Interviewer: The target here is a SAM-dependent methyltransferase, and the binder is a nanobody of 116 residues. Let me put both sequences down first.
Target sequence: MIITTGDRPLTEVAARAERLAEHLGVPYAPRGNQSMSKLLSRYGDEEALVVLLQGVRLLRPDRPQLQFHPSMGFVRAKRVLKGESDPMLEAAGMVPGDSVLDCTAGLGADALLFAVHGGERSNVTALESSLPLYALLTEGMAHYASGLGEVDAALRRINVVHRNHLDYLRSLPDNSVDIVYFDPMFREPLEDSAGISPLRAYANSDSLTQESVSEAVRAGRKAVVLKEKRGSGEFSRLGFAEQLRPGTKTSYGVITIDQRS
Starting nanobody: EVQLVESGGGQVETGGSLRLSCQASGSLSSFIFVAWFRQRPGKEREFVATIIIINDATTYGSSVKGRFTISRDNAKSTVYLQMNSLKPEDTAVYYCYAVRSRGKSWGQGTQVTVSS

Here is the predicted structure of the unmutated complex.
């Protein structure tokens, strides 16, 4: 991956791009008058993070671009802030102050919900093993402005970590995090898949293993939660109890470790 | 409260075999999965193997795959770890680890020592 800018960037934007490239340990490639394909070829690379005045974009030639946007996460966050229930939060049994490890952050929609519900005292960590997605998430969590201060504050509270989830889980002490969350389903096409295709272009395709689940239960205090397609064989393969909901294409499976109260 | 009692540990030469047992105080059908972890000298506890109780699906750590086999006997409320082609680096305390719909339990551990 390289870091670049749009054409004729403001000095501040160019400086921000250089600083981001240094932080990520990747090349800063000045844009000049070059096409994106030509610039990538010169650096021997396949993807770029483009720093713009209004955020960042991931792109490959001939592929849809991806930008950070909380989308359905924002809609769900607004409902939770009004006191409405959410299926993911119910499945997790999450209360304010619970710590959360989101092992497969993706675009960070679920991590945002955990941060909104958890409040200021909650520690939410979002893991992303894909360097391009990690860069996108880090910039989005730090700088995205939704127009709703509570959502923006929740984004700023999320700790984004560039790690493989199995390696990270192995490093955790026993009983060190309340909720461990997995959402690997963006690897598989849904029947109505219009909204997730760009994410799959940048995501790692690693399968969730029972080793990762066993480590998650070891490190967890309260619950391990899996999001998958409704009726997926992954729930039984990995030892989750599926919580079926009428009229949904997705479900949550839970391994309950301990119940508070 | 479930109690887990490991047995079958001991000393064995390189290339040898041991069979560990983990006997539960209640029916295995109450478990989601049973796993073996081990703690090598000066190291953190590490994953060895898992069996999912409802369907007998098994998973192994990369260092033991092809050498170790996890299995169970429901009538005896026991989970086994068959350890073949043992190496000095397999020397550890082996822990049985069981997960139910409410809670997780560790056994006391059993020592395995593999001499060169």
């Amino acid at each position: 991956m390289i870091i670049t800018t749009g054409d004729r960037p403001l000095t501040e934007v160019a400086a921000r791009a250089e600083r981001l490239a240094e932080h990520l340990g990747v090349p800063y490639a000045p844009r000049g008058n070059q096409s994106m394909s030509k610039l990538l070829s010169r650096y021997g690379d396949e993807e770029a993070l483009v720093v713009l005045l209004q955020g960042v974009r991931l792109l490959r030639p001939d592929r849809p671009q991806l930008q950070f946007h909380p989308s359905m996460g924002f809609v769900r966050a607004k409902r939770v802030l009004k006191g409405e229930s959410d299926p993911m939060l119910e499945a997790a049994g999450m209360v304010p102050g619970d710590s959360v490890l989101d092992c497969t952050a993706g675009l960070g929609a679920d991590a945002l919900l955990f941060a909104v519900h958890g409040g200021e005292r909650s520690n939410v960590t979002a893991l992303e093993s894909s360097l391009p997605l990690y860069a996108l998430l880090t910039e989005g969590m730090a700088h995205y402005a939704s127009g709703l201060g509570e959502v923006d504050a929740a984004l700023r509270r999320i700790n984004v970590v560039h790690r493989n989830h199995l390696d990270y889980l192995r490093s955790l002490p026993d009983n060190s995090v309340d909720i461990v969350y997995f959402d690997p389903m963006f690897r598989e096409p849904l029947e109505d898949s219009a909204g997730i295709s760009p994410l799959r272009a940048y995501a790692n395709s690693d399968s969730l293993t029972q080793e990762s689940v066993s480590e998650a239960v070891r490190a967890g205090r309260k619950a391990v939660v899996l999001k998958e397609k409704r009726g997926s064989g992954e729930f039984s393969r990995l030892g989750f109890a599926e919580q079926l909901r009428p009229g949904t294409k997705t479900s949550y499976g839970v391994i309950t470790i301990d119940q508070r109260s | 409260e479930v109690q887990l009692v490991e047995s079958g540990g001991g000393q064995v030469e390189t290339g040898g075999s041991l069979r560990l047992s983990c006997q539960a105080s209640g029916s295995l059908s109450s478990f989601i999965f049973v796993a073996w972890f081990r703690q090598r000298p000066g190291k953190e506890r590490e994953f060895v193997a898992t069996i999912i109780i409802i369907n007998d699906a098994t998973t192994y750590g990369s260092s033991v795959k092809g050498r170790f086999t996890i299995s169970r006997d429901n009538a005896k409320s026991t989970v086994y770890l068959q350890m073949n082609s043992l190496k000095p680096e397999d020397t550890a305390v082996y822990y049985c680890y069981a997960v139910r719909s409410r809670g997780k339990s560790w056994g006391q551990g059993t020592q395995v020592t593999v001499s060169s």
How does the starting design sit on the target?

Designer: Residues are numbered sequentially along each chain, not by an antibody scheme. In the modelled complex, the nanobody covers target helices around Gln210 to Ala219 and Ser236 to Arg237, plus nearby loops and a strand. From CDR1, Phe33 rests on the target's Ser214 and Val217. From CDR2, Ile52 covers Gln210, Leu238 and Gly239, while Asn55 hydrogen-bonds to the backbone of Ser236. CDR3 supplies Tyr97, Val99 and Lys104 around Val217 and Arg218. Framework residues join in, with Arg45 forming a salt bridge to the target's Asp174. Everything we discuss, structures and outcomes alike, is computed rather than measured, and real binding may differ.

Interviewer: Take a triple mutant: histidine in place of Phe33, isoleucine in place of Thr59 and leucine in place of Arg102. Does it hold on to the target more tightly?

Designer: Seemingly not; the predicted grip loosens greatly, and the parent sequence stays. Phe33 covers Ser214 and Val217, Thr59 touches Gln210, and Arg102 lies on Gln259. With all three replaced, the model can't place the binder with confidence. Histidine is more polar than phenylalanine, which may suit Val217 poorly, but the three mutations can't be separated.

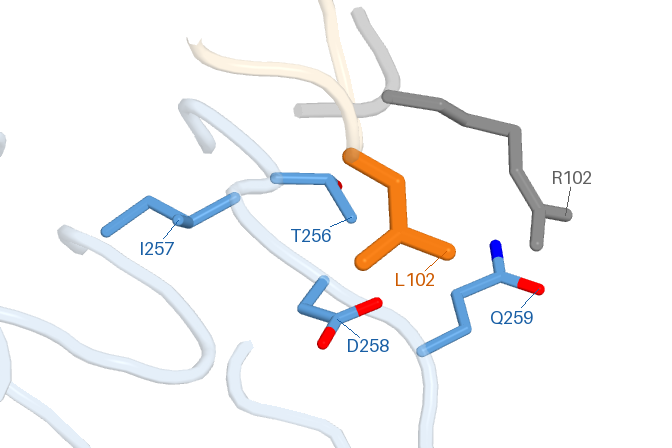
Close-up of leucine (orange) in place of Arg102 (gray), laid onto the earlier design's pose, with the target's Thr256, Ile257, Asp258 and Gln259 in blue. Throughout, dashed lines are the polar contacts of just the one model drawn; a bond that most other predictions lack is treated as absent in the text.

Interviewer: Now leucine in place of Phe33, leucine in place of Ile52 and tyrosine in place of Ala57. Do they help or hurt?

Designer: They hurt badly, by prediction, so the parent sequence is unchanged. Phe33 and Ile52 both make greasy contacts, while Ala57 in CDR2 only grazes the target's Arg237. The mutant has no reliable predicted pose. Leucine lacks phenylalanine's ring and tyrosine is far bulkier than alanine; either could matter, and nothing here tells them apart.

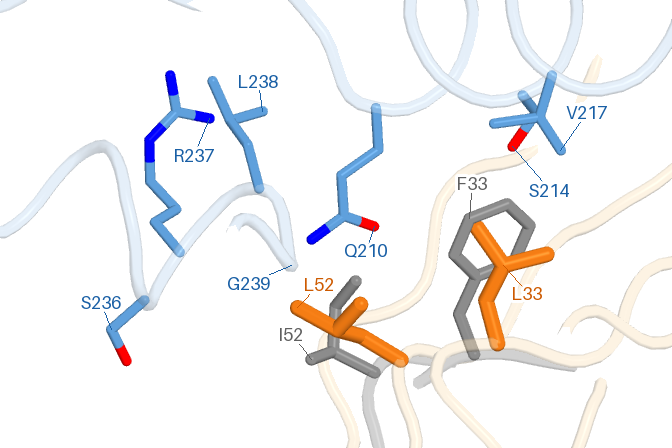
Close-up of leucine in place of Phe33 and of Ile52, with target residues including Gln210, Ser214, Val217 and Leu238.

Interviewer: Next, tyrosine in place of Ala57, arginine in place of Tyr97 and glycine in place of Ser101. Does this mutant retain less affinity for the target than the parent sequence?

Designer: Yes, far less is predicted, and the parent sequence stands. Tyr97, in CDR3, hydrogen-bonds to the backbone of Val217 and Arg218 and lies against Arg218; Ser101 merely brushes Thr256. Those contacts can't be trusted to survive. Arginine at 97 would put positive charge near the target's own arginine, a plausible problem, though the other two mutations may share the blame.

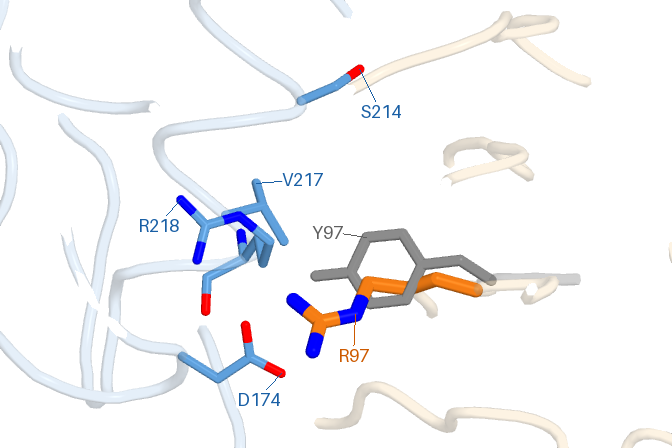
Close-up of arginine in place of Tyr97, with the target's Asp174, Ser214, Val217 and Arg218.

Interviewer: I wonder if you could help me understand the effect of leucine in place of Phe33, histidine in place of Arg100 and tyrosine in place of Ser101 on how well the binder recognises the target.

Designer: Predicted recognition suffers severely, and the parent sequence is kept. Arg100 and Ser101 each touch Thr256 only lightly, whereas Phe33 has a fuller contact with Ser214 and Val217. Again the binder can't be placed confidently. Losing the aromatic ring at 33 is one suspect, but the mutant doesn't isolate it.

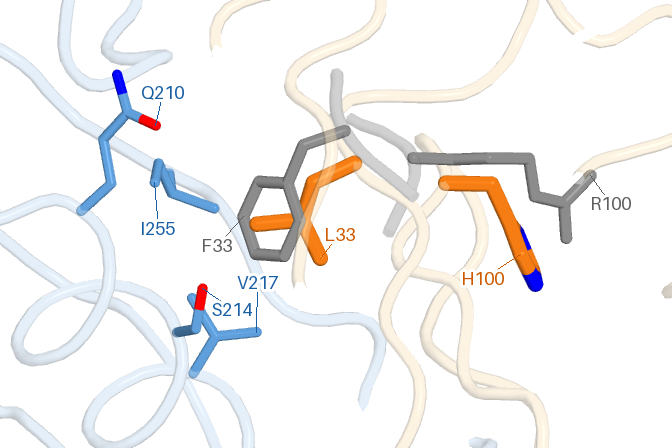
Close-up of leucine in place of Phe33 and histidine in place of Arg100, with the target's Gln210, Ser214, Val217 and Ile255.

Interviewer: A single mutation, then: leucine in place of Phe31. Does that mutant hold on more tightly?

Designer: Seemingly not; its predicted grip stays similar, and the parent sequence is retained. Phe31 is in CDR1 but has no steady contact with the target, and neither does leucine. A backbone hydrogen bond from Gly103 to Thr256 appears, without a clear change in outcome. Swapping one greasy side chain for another away from the target probably matters little.

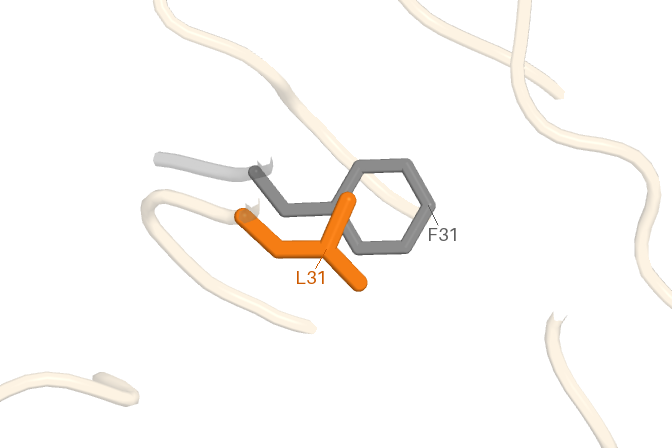
Close-up of leucine in place of Phe31, with no target residue close enough to be drawn.

Interviewer: Does aspartate in place of Tyr97 help or hurt?

Designer: It hurts, with a large predicted loss, and the parent sequence stays. This mutation stands alone, so the loss belongs to it. Tyr97's contacts with Val217 and Arg218 give way to an uncertain pose. Aspartate's negative charge might seem welcome beside Arg218, but it is small and has no ring, which probably costs more.

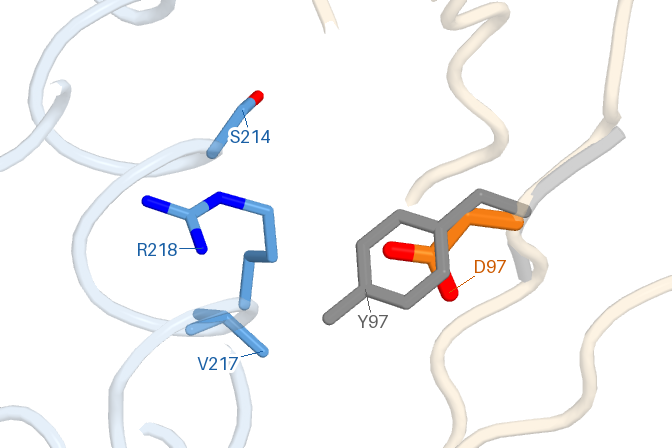
Close-up of aspartate in place of Tyr97, laid onto the earlier design's pose, with the target's Ser214, Val217 and Arg218.

Interviewer: Does the mutant with arginine in place of Ser101 retain less affinity than the parent sequence?

Designer: Yes, it is predicted to retain less, so the parent sequence holds. Ser101 grazes Thr256, and so does the arginine. The contacts therefore don't explain the drop; a long, charged side chain may simply be awkward to accommodate there.

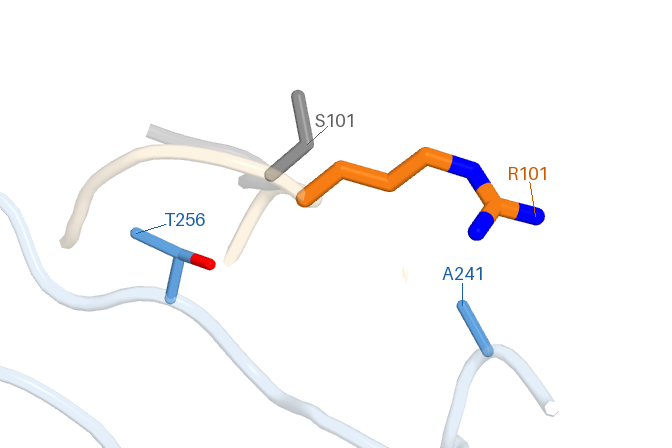
Close-up of arginine in place of Ser101, with the target's Ala241 and Thr256.

Interviewer: I'm curious how threonine in place of Val99 affects recognition of the target.

Designer: Recognition suffers greatly in the prediction, and the parent sequence remains. Val99, in CDR3, sits against the target's Val217. Threonine is close in size but more polar, and the pose becomes unreliable. The likely lesson is that this greasy contact tolerates a hydroxyl poorly.

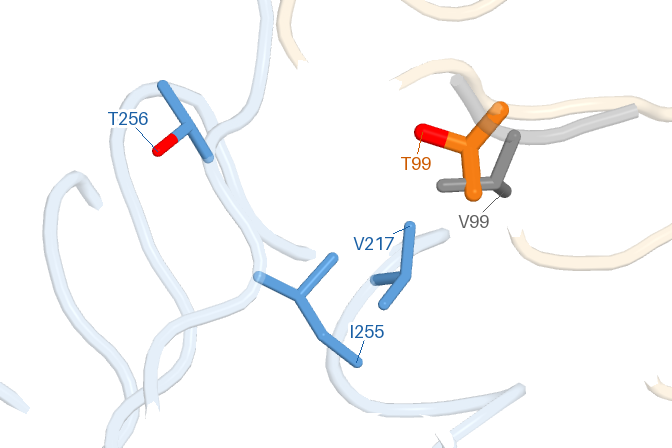
Close-up of threonine in place of Val99, with the target's Val217, Ile255 and Thr256.

Interviewer: What about valine in place of Ile52: does it tighten the hold on the target?

Designer: Seemingly yes; a better grip is predicted, and this mutant becomes the new parent sequence. Ile52 touches Gln210, Leu238 and Gly239, while Val52 keeps only Gln210. Fewer contacts don't explain a gain. Perhaps the smaller side chain, still greasy, fits with less crowding.

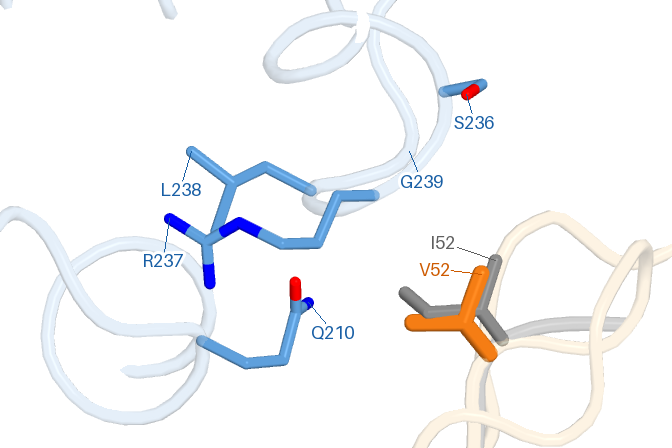
Close-up of valine in place of Ile52, with the target's Gln210, Ser236, Arg237, Leu238 and Gly239.

Interviewer: With Val52 in place, does leucine in place of Phe31 help or hurt?

Designer: Neither, by prediction, so the parent sequence keeps Phe31. Position 31 still has no steady target contact with either side chain. Arg102 loses its contact with Gln259, yet the outcome hardly moves, which suggests that contact carries little weight.

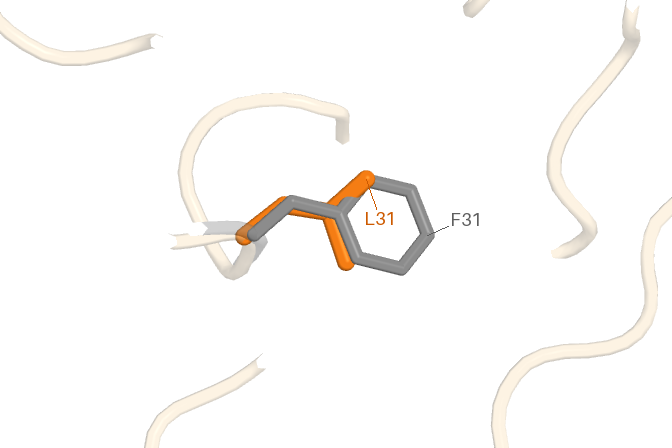
Close-up of leucine in place of Phe31, with no target residue near enough to be drawn.

Interviewer: Does proline in place of Phe33 leave the binder with less affinity than the parent sequence?

Designer: Yes, much less is expected, and the parent sequence stays. Here position 33 is changed by itself. Phe33's contact with Ser214 and Val217 is replaced by a pose the model can't settle. Proline is much smaller and has no aromatic ring, so it probably can't cover the same surface.

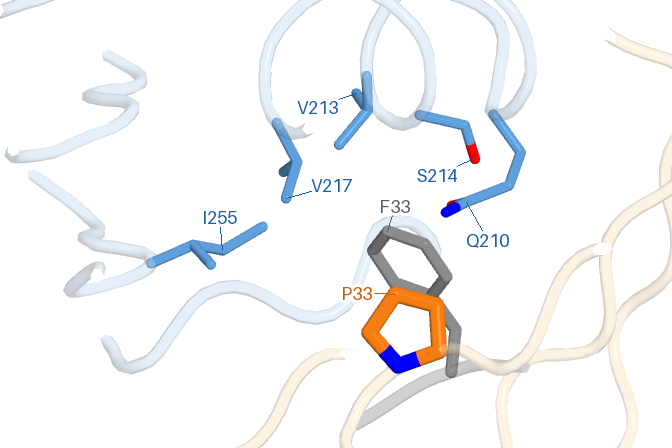
Close-up of proline in place of Phe33, with the target's Gln210, Val213, Ser214, Val217 and Ile255.

Interviewer: Help me understand asparagine in place of Lys104. What happens to recognition?

Designer: Predicted recognition suffers, and the parent sequence is kept. Lys104, in CDR3, hydrogen-bonds to Asn175 and to the backbone of Val217, Arg218 and Gly220, and also covers Val217 and Ile257. Asparagine only skims the surface. Phe37, Tyr97 and Arg102 each lose a contact too. Asparagine is shorter and uncharged, so it probably can't replace lysine's reach.

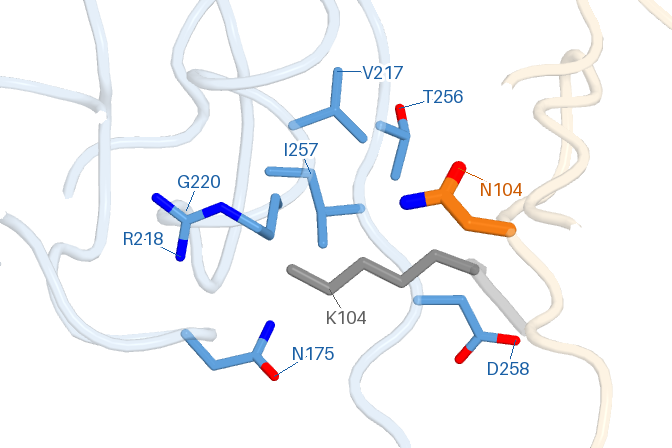
Close-up of asparagine in place of Lys104, with target residues including Asn175, Val217, Arg218, Gly220 and Ile257.

Interviewer: Now three together: leucine in place of Phe31, serine in place of Ile54 and isoleucine in place of Ala57. Is the hold any tighter?

Designer: Seemingly yes; the predicted grip improves, and all three mutations join Val52 in the new parent sequence. Position 31 still has no steady contact. Ile54, in CDR2, gives up a faint touch on Ser236, while Ile57 now rests on Arg237, where alanine only grazed it. That added surface may help, but the gain can't be assigned to one mutation. Leu31 alone made little difference before.

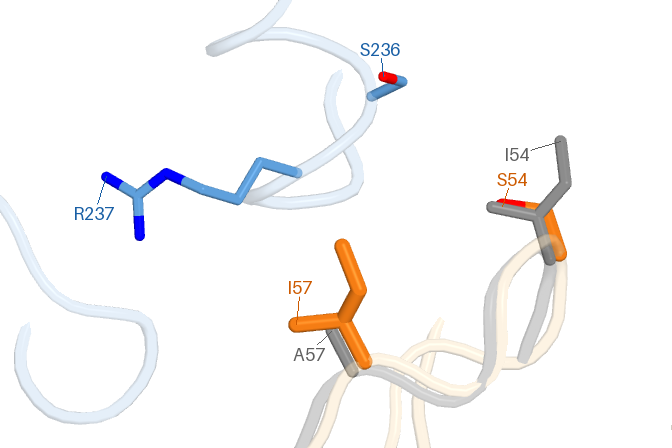
Close-up of serine in place of Ile54 and isoleucine in place of Ala57, with the target's Ser236 and Arg237.

Interviewer: Does glutamate in place of Gly103 help or hurt?

Designer: It helps, according to the prediction, and Glu103 is carried into the new parent sequence. Gly103, in CDR3, shares a backbone-to-backbone hydrogen bond with Ile257. Glu103 loses that and only brushes Ile257, while neighbouring Arg102 gains a backbone hydrogen bond to Thr256. One bond traded for another doesn't clearly account for the improvement.

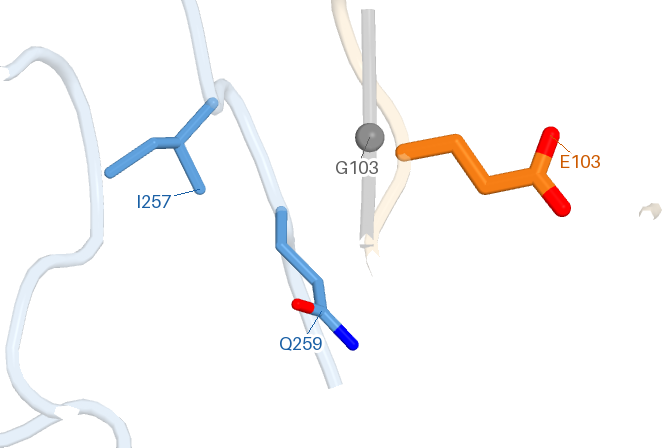
Close-up of glutamate in place of Gly103, with the target's Ile257 and Gln259.

Interviewer: Does the mutant with glycine in place of Arg102 retain less affinity than this parent sequence?

Designer: No, it is predicted to retain about the same, so the parent sequence keeps Arg102. The arginine forms a salt bridge with Asp258 and lies against Thr256. Glycine loses both but keeps the backbone hydrogen bond to Thr256. The side chain's contribution therefore seems small.

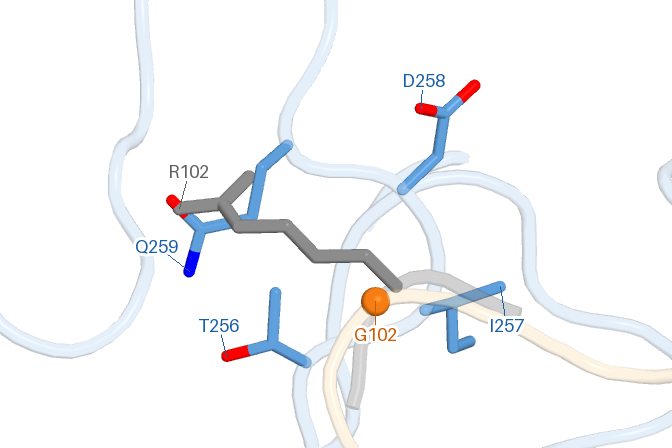
Close-up of glycine in place of Arg102, with the target's Thr256, Ile257, Asp258 and Gln259.

Interviewer: And leucine in place of Ile32, glycine in place of Asn55 and arginine in place of Tyr97: how does recognition fare?

Designer: Much worse, by prediction; the parent sequence stays. Ile32 touches Gly239, Asn55 bonds to Ser236's backbone, and Tyr97 engages Arg218. None of these contacts can be relied on in the mutant. Glycine has no side chain to replace asparagine's hydrogen bond, and arginine brings positive charge towards Arg218. Both are plausible causes, but they arrive together.

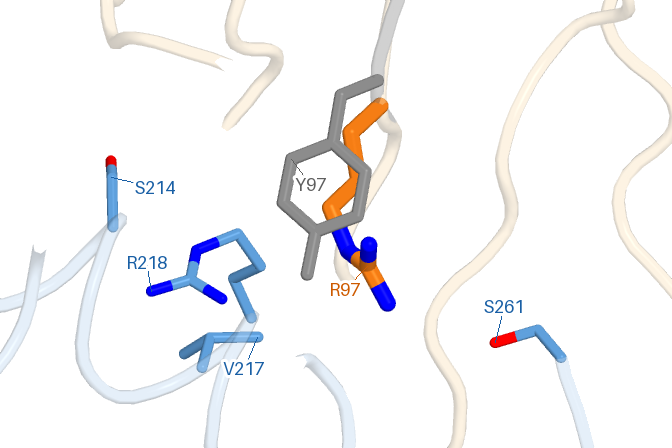
Close-up of arginine in place of Tyr97, with the target's Ser214, Val217, Arg218 and Ser261.

Interviewer: Does lysine in place of Asn55 hold on more tightly?

Designer: Seemingly not; the predicted grip weakens drastically, and the parent sequence is unchanged. This time position 55 is tested alone. The hydrogen bond to Ser236's backbone is no longer dependable, and lysine brings a longer, positively charged side chain close to Arg237, where repulsion is a reasonable suspicion.

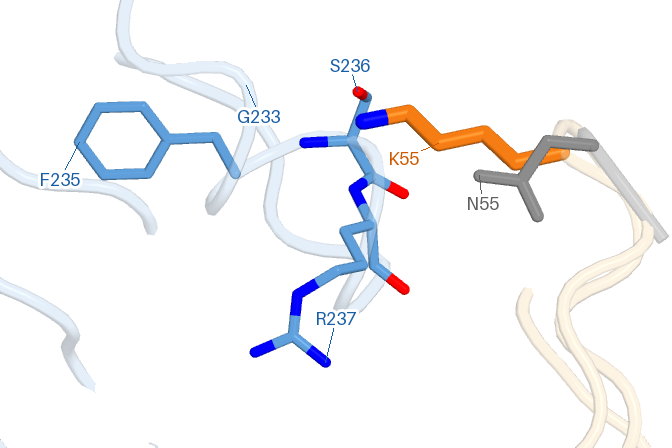
Close-up of lysine in place of Asn55, laid onto the earlier design's pose, with the target's Gly233, Phe235, Ser236 and Arg237.

Interviewer: Which design stands at the end?

Designer: The one with Leu31, Val52, Ser54, Ile57 and Glu103. It is predicted to be far better than the starting design, with a confident modelled interface.
Final design: EVQLVESGGGQVETGGSLRLSCQASGSLSSLIFVAWFRQRPGKEREFVATIVISNDITTYGSSVKGRFTISRDNAKSTVYLQMNSLKPEDTAVYYCYAVRSREKSWGQGTQVTVSS

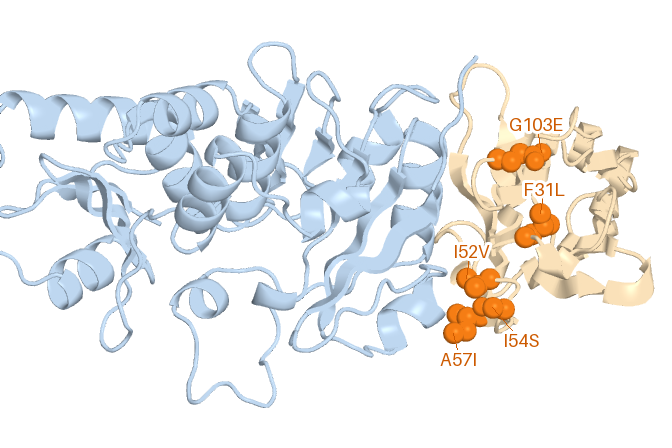
The whole final complex, with the target in pale blue, the binder in pale orange and the side chains that differ from the start as orange spheres.

Interviewer: So what does this target want from a binder?

Designer: The predictions favor a greasy core over Val217, with polar anchors around it. Keep valine at 99, since even threonine is costly, and phenylalanine at 33: proline fails alone, while histidine and leucine fail only in mixed mutants. Position 97 wants tyrosine; aspartate fails alone, and arginine fails in two combinations. Position 104 wants lysine's reach and hydrogen bonding, and 55 wants asparagine, without added positive charge near Arg237.

In CDR2, compact valine suits 52. Isoleucine at 57 comes with a gain and tyrosine with two failures, always alongside other mutations. Glutamate is favored at 103, for reasons the contacts leave open. Avoid arginine at 101. Positions 31 and 102 look more forgiving: leucine at 31 and glycine at 102 each change little alone. The framework contacts, including Arg45 with Asp174, are never varied, so their importance remains untested.